Side-chain changes in a nanobody modelled against an ACT domain-containing protein

The starting design was a 113-residue nanobody (VHH) that sat against an ACT domain-containing protein from Lachnospiraceae, mainly through its CDR2 loop. Every structure here was computed, and every statement about binding is a prediction drawn from a modelled interface rather than a measurement.

Target sequence, possibly one domain of the protein: MKLQDVLQKSTYSIEPGSYCVAKVTDSFDCANCFMVSKDDFETTVICKEEMMQESYLEIKKDYHLIGINVACPFYSPGFIAAISGKMALRDIPVLVVSTFSKDYFIIQGKDMDNAVLVLADLGIKRN

Starting nanobody: EVQLVESGGGVVQPGGSLRLSCVASRIDLSIRRTAWYRQTPGNQRDWLATIFSGGLKLYADSVKGRFTVSRDNAKNTVYLQMNSLRPEDTALYYCRDATYDYWGQGTLVTVSS

Residues are numbered sequentially along each chain, not by an antibody scheme. In CDR2, Phe52 lay against target His64, Gly109 and Met112, Leu56 against target Ile14, Met112 and Val116, and Leu58 against the same Ile14. Binder Ser53 and Gly54 hydrogen-bonded to target Asp113, and binder Lys57 made a backbone hydrogen bond with target Arg126. Arg33 of CDR1 formed a salt bridge with target Asp62, while framework Trp47 covered target Pro16 and Gly17. Each mutant was built on, and compared with, the best design so far, called the parent.

Y100D replaced a CDR3 tyrosine that had no lasting contact with the target. The change was predicted to stabilize the complex and was kept. Asp100 made no lasting contact either, so the contacts did not explain the gain.

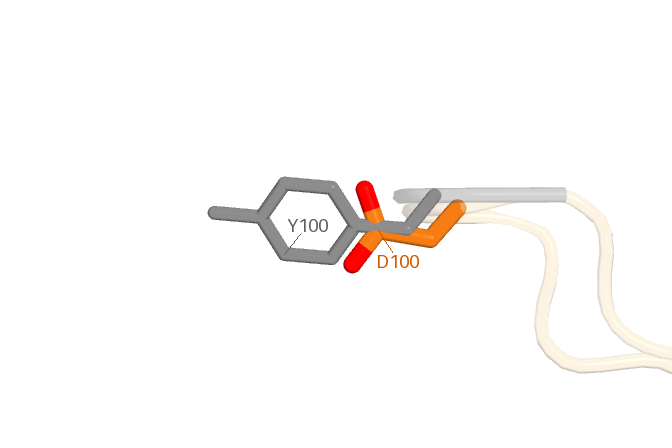
The Y100D site, with the old side chain gray and the new one orange; target residues, blue in close-ups, are too distant to be drawn here. In every panel, a dashed line is a polar contact in that particular model; the description keeps to bonds found in a majority of the models.

L58E+R96H changed the CDR2 leucine resting on target Ile14 and a CDR3 arginine that grazed target Glu49. Predicted binding was far weaker, and the parent was retained. The mutant could not be placed reliably on the target. A carboxylate beside nonpolar Ile14 may have been costly, as may the loss of positive charge near Glu49, but the two effects were not separated.

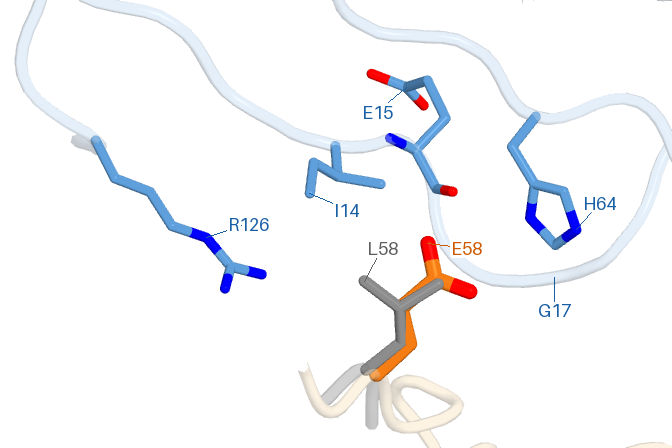
L58E with target Ile14, Glu15, Gly17, His64 and Arg126.

In R33E+F52S, the binder's Arg33 had paired with target Asp62, and its Phe52 had lain against target His64, Gly109 and Met112. The pair was predicted to destabilize the complex greatly and was dropped. No dependable pose emerged. Glutamate would face a like charge and serine would cover much less surface than a ring, so either could have been responsible.

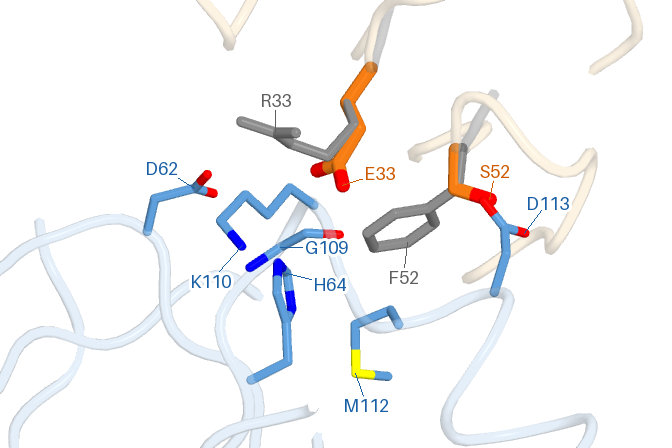
R33E+F52S laid onto the parent's pose, with target Asp62, His64, Gly109 and Met112 among the residues drawn.

G55P+T99Q altered a CDR2 glycine at the fringe of target Asp113 and a CDR3 threonine with no regular partner. Predicted binding was stronger, and this mutant became the parent. Pro55 only brushed Asp113, as Gln99 did target Asp62. Binder Arg33 gained contact with target Lys110, while binder Phe52 lost target Gly109 and binder Leu56 lost a backbone hydrogen bond it had made to Asp113 in the parent. Proline may have stiffened CDR2 usefully, although neither change was tested alone.

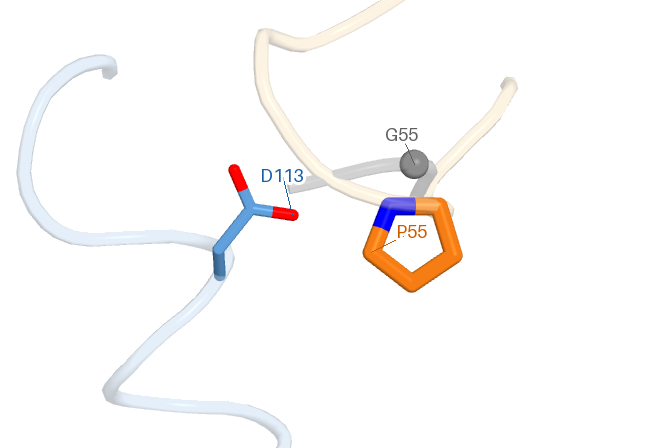
G55P beside target Asp113.

A98G removed a CDR3 methyl group from a residue that lightly touched target Asp62. The result was much weaker predicted binding, so alanine stayed. Gly98 touched Asp62 just as lightly, leaving no explanation in the contacts. Added backbone freedom may have been unfavorable in this parent.

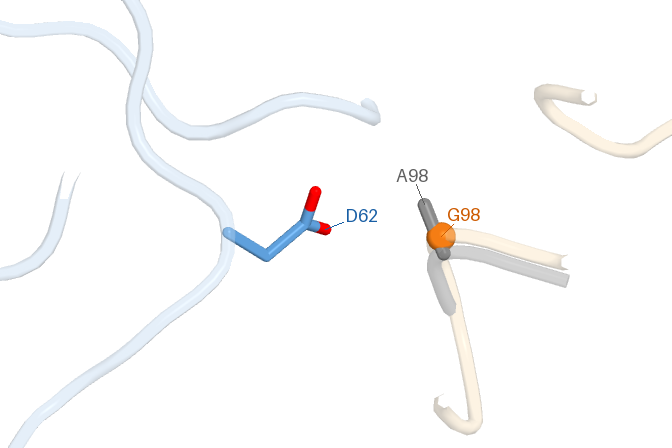
A98G beside target Asp62.

R33T+F52Y exchanged the binder arginine that bridged to target Asp62 and leaned on Gly109 and Lys110, together with the phenylalanine lying on target His64 and Met112. These changes were predicted to stabilize the complex, and both were carried forward. Thr33 scarcely reached the arginine's former partners. Tyr52 kept the ring contacts, regained target Gly109 and hydrogen-bonded to His64. Binder Leu56 recovered its backbone bond to target Asp113 as binder Ser53 lost its own bond there, and binder Ala98 settled against Asp62. The tyrosine hydroxyl plausibly helped by adding a polar anchor to an existing aromatic fit, though threonine may also have contributed. The Arg33 salt bridge was evidently dispensable in this combination.

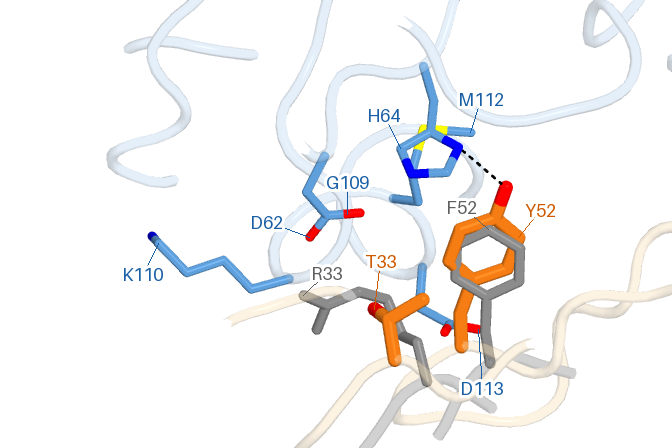
R33T+F52Y with target Asp62, His64, Gly109, Lys110, Met112 and Asp113.

G54S+R96W involved the CDR2 glycine that made a backbone hydrogen bond to target Asp113 and the CDR3 arginine, which by now formed a salt bridge with target Glu49. A large destabilization was predicted, and the parent stood. The model found no convincing arrangement of the two chains. Tryptophan cannot replace the charge pair, and serine may have strained a turn suited to glycine.

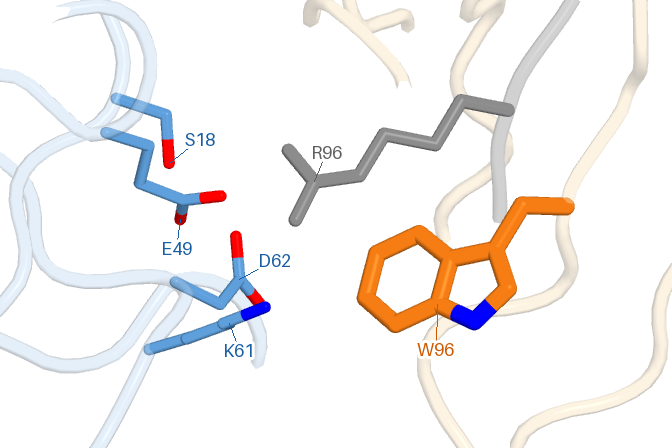
R96W with target Ser18, Glu49, Lys61 and Asp62.

T33I+K57R changed two binder residues with marginal contacts, Thr33 near target Asp62, Gly109 and Lys110, and Lys57 near target Arg126. Predicted binding was far weaker, and neither change was kept. Ile33 pressed against Gly109 and Lys110, while Arg57 remained peripheral. Binder Tyr52 lost its contact with Gly109, and binder Ala98 its contact with Asp62. The larger branched side chain may have displaced its neighbors, but a cost from Arg57 could not be excluded.

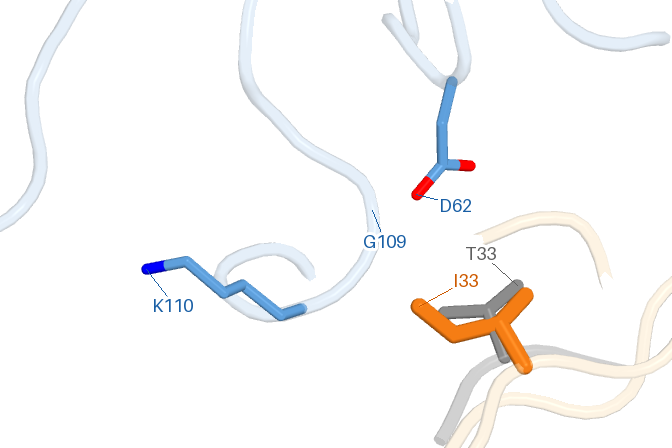
T33I with target Asp62, Gly109 and Lys110.

L56M replaced the CDR2 leucine that nestled among target Ile14, Met112 and Val116 and made a backbone bond to Asp113. It was predicted to destabilize the complex and was set aside. Met56 preserved those contacts and added packing against Asp113, but a hydrogen bond from binder Gln44 to the backbone of target Glu50 disappeared. Compact, branched leucine probably matched this nonpolar patch better than a longer, more flexible chain.

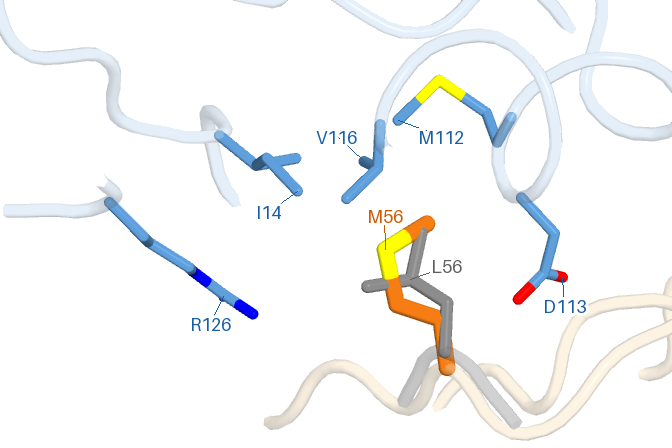
L56M with target Ile14, Met112, Asp113, Val116 and Arg126.

L56Y put an aromatic ring in place of the same leucine, on target Ile14, Met112 and Val116. Predicted binding became much weaker, and leucine was retained. With no trustworthy pose, new contacts could not be assigned. Taken with the methionine result, this suggested that the patch selected for size and shape as well as hydrophobicity.

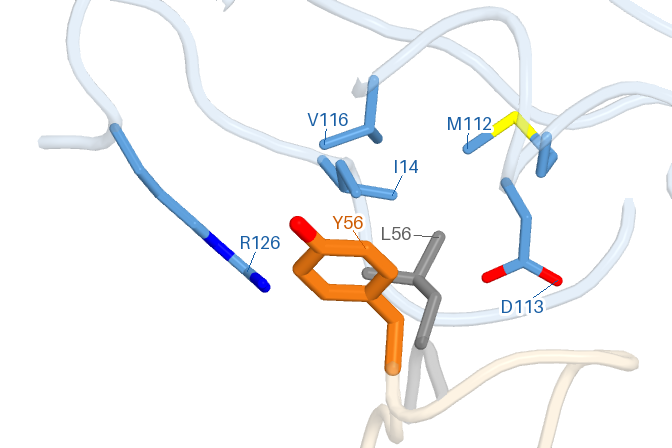
L56Y with target Ile14, Met112, Asp113, Val116 and Arg126.

S53I+G54R changed adjacent CDR2 residues, a serine that skimmed target Lys110 and Asp113 and the glycine bonded to Asp113. The mutant was predicted to destabilize the complex markedly and was discarded. Both new residues made backbone hydrogen bonds to Asp113, and Arg54 also lay against it and bonded to target Asn114. Binder Leu56, however, lost target Val116. The added polar contacts may have come at the price of shifting the loop on its hydrophobic seat.

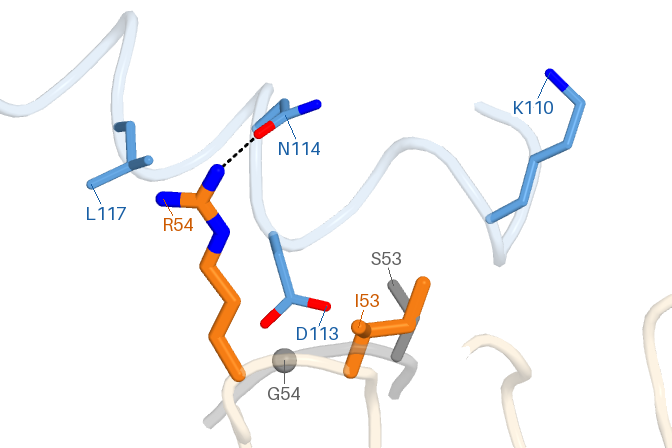
S53I+G54R with target Lys110, Asp113, Asn114 and Leu117.

Y52G+P55L replaced the binder tyrosine that bonded to target His64 and covered Gly109 and Met112, along with the proline at the edge of target Asp113. Predicted binding was far weaker than for the parent, which remained in place. The complex had no well-defined pose. Removing the ring and loosening the loop were both plausible causes.

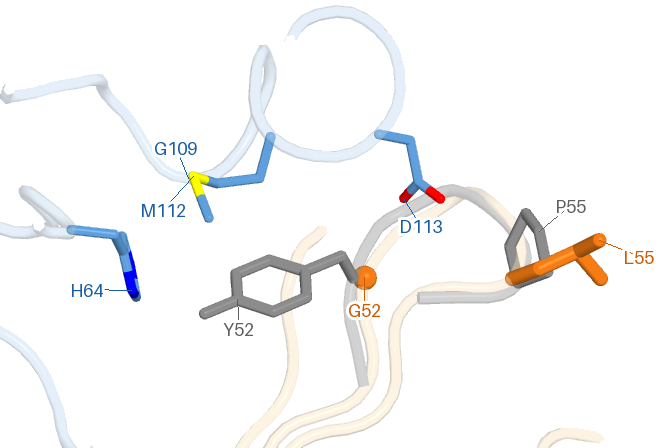
Y52G+P55L laid onto the parent's pose, with target His64, Gly109, Met112 and Asp113.

Y52Q+G54S changed that same tyrosine on target His64 and the binder glycine bonded to target Asp113. This pair was predicted to destabilize the complex severely and was not adopted. Again the nanobody could not be positioned with confidence. Glutamine can form hydrogen bonds but lacks a broad aromatic face. Every mutant without a ring at binder position 52, or without glycine at 54, had fared badly, although each carried a second change.

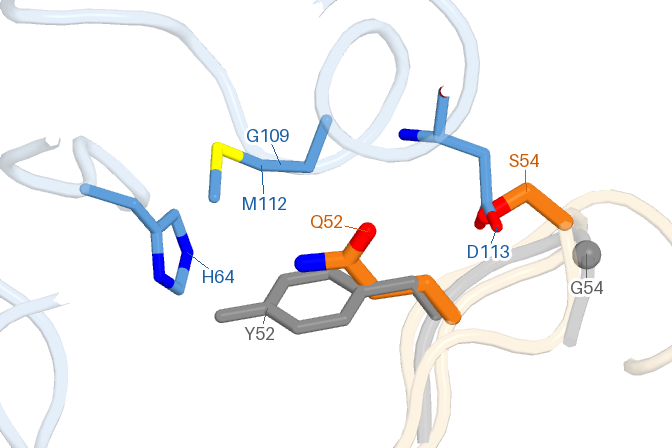
Y52Q+G54S laid onto the parent's pose, with target His64, Gly109, Met112 and Asp113.

A98G was made in the current parent, where binder Ala98 rested against target Asp62. Predicted binding was stronger, and the change was carried forward. Gly98 had only glancing contact with Asp62, so no new interaction accounted for the gain. The same change had been strongly unfavorable before R33T+F52Y, the only difference between the two parents. Since binder positions 33 and 98 both bordered Asp62, loss of the arginine may have altered which CDR3 shape fitted there.

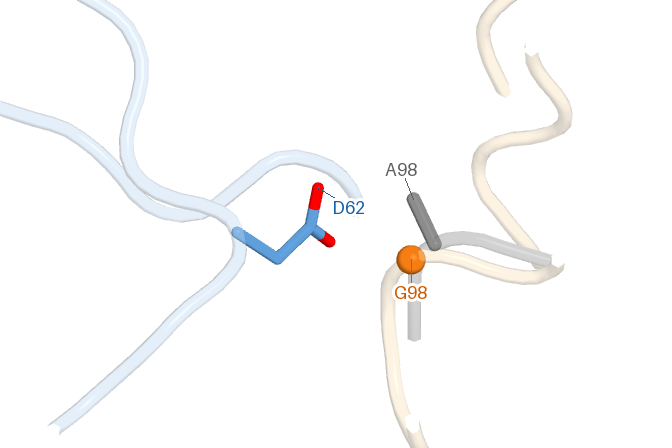
A98G next to target Asp62.

D28N+D100Y removed a negative charge from each of CDR1 and CDR3, at positions with no persistent target contact. The mutant had weaker predicted binding and was dropped. Neither new residue engaged the target, so the contacts offered no reason, but the result agreed with the earlier preference for binder Asp100.

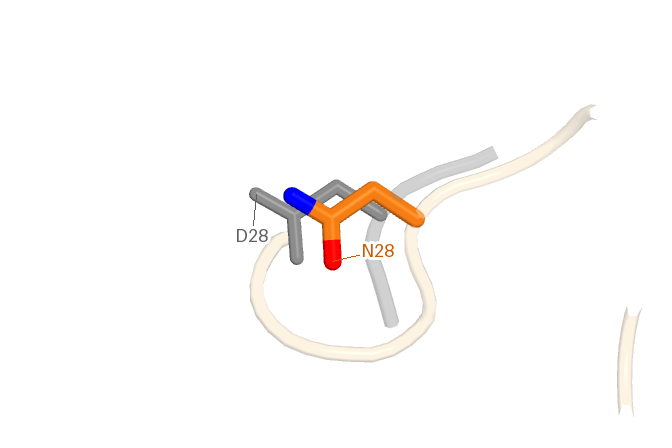
The D28N site, with no target residue near enough to be drawn.

S30G+D100Y paired the same reversion with a change at CDR1 Ser30, which also lacked a steady partner on the target. It was predicted to destabilize the complex, leaving the parent unchanged. Gly30 and Tyr100 formed no stable contacts. The shared D100Y change was the likelier cause, perhaps acting through overall charge or loop conformation.

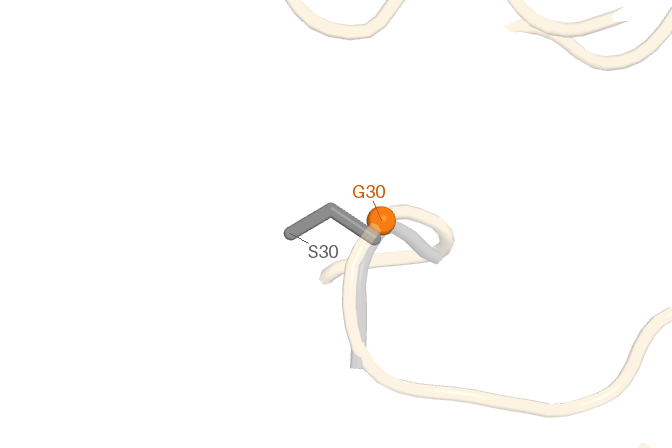
The S30G site, with no target residue near enough to be drawn.

S53K lengthened a CDR2 residue that only skirted target Lys110 and Asp113. Predicted binding was essentially unchanged, and serine was kept. Lys53 remained at the margin of both residues and formed no salt bridge with Asp113, suggesting that a nearby opposite charge was not enough to produce a useful pair.

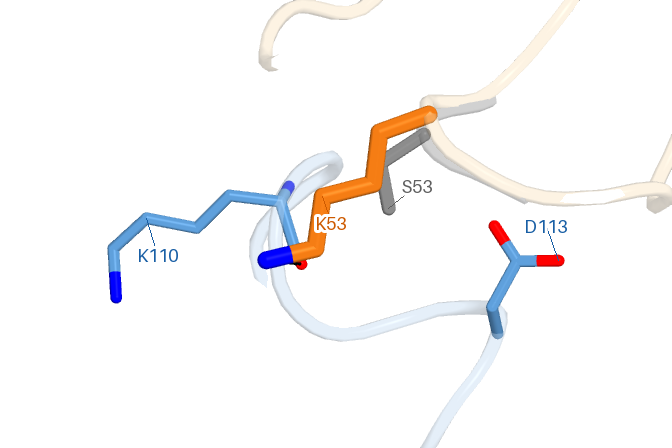
S53K with target Lys110 and Asp113.

D28N+S30G combined the two CDR1 changes, both at residues without sustained target contact. Predicted stability stayed about the same, and the parent was retained. Neither new residue engaged the target, although binder Leu58 gained contact with target Pro16. This neutral result supported D100Y as the source of the losses in the two mutants that restored tyrosine.

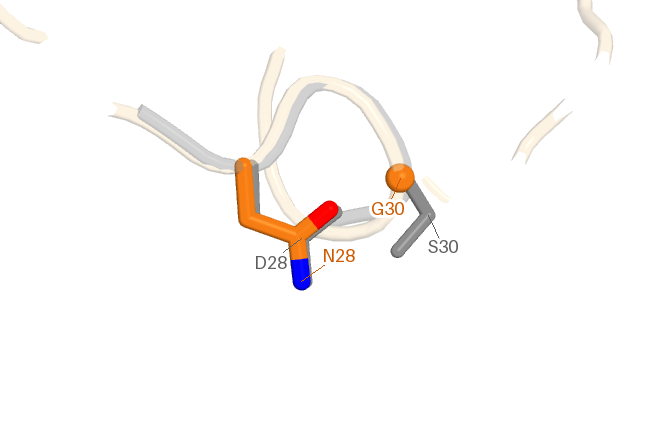
The D28N+S30G sites, with no target residue near enough to be drawn.

The best design overall carried R33T+F52Y+G55P+A98G+T99Q+Y100D. Its predicted binding was far stronger than that of the starting nanobody, and its interface was modelled with confidence.

Final nanobody: EVQLVESGGGVVQPGGSLRLSCVASRIDLSIRTTAWYRQTPGNQRDWLATIYSGPLKLYADSVKGRFTVSRDNAKNTVYLQMNSLRPEDTALYYCRDGQDDYWGQGTLVTVSS

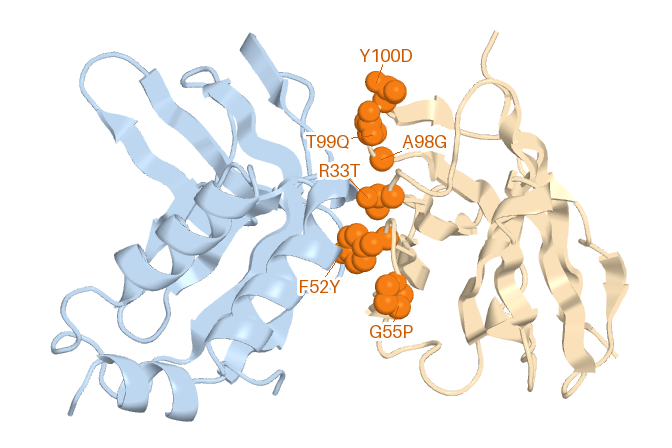
The final complex, with the target pale blue, the binder pale orange and the side chains that differ from the start as orange spheres.

The predictions favored a binder centered on CDR2, with an aromatic ring at position 52 over target His64, Gly109 and Met112, preferably a tyrosine able to bond to the histidine. They favored leucine at 56 on target Ile14, Met112 and Val116, leucine at 58 on Ile14, and glycine at 54, with positions 54 and 56 making backbone hydrogen bonds to target Asp113. Around this core, binder Trp47 covered target Pro16 and Gly17, and binder Arg96 and Asp101 formed salt bridges with target Glu49 and Lys61, respectively.

Elsewhere in the binder, the predictions preferred Asp100 to tyrosine, Pro55 together with Gln99, and Gly98 only once Thr33 and Tyr52 were present. They disfavored longer or bulkier side chains at 56. On the less certain evidence of paired changes, they also argued against losing the ring at 52, adding a side chain at 54, placing an acid at 58, putting glutamate or isoleucine at 33, or giving up the arginine at 96.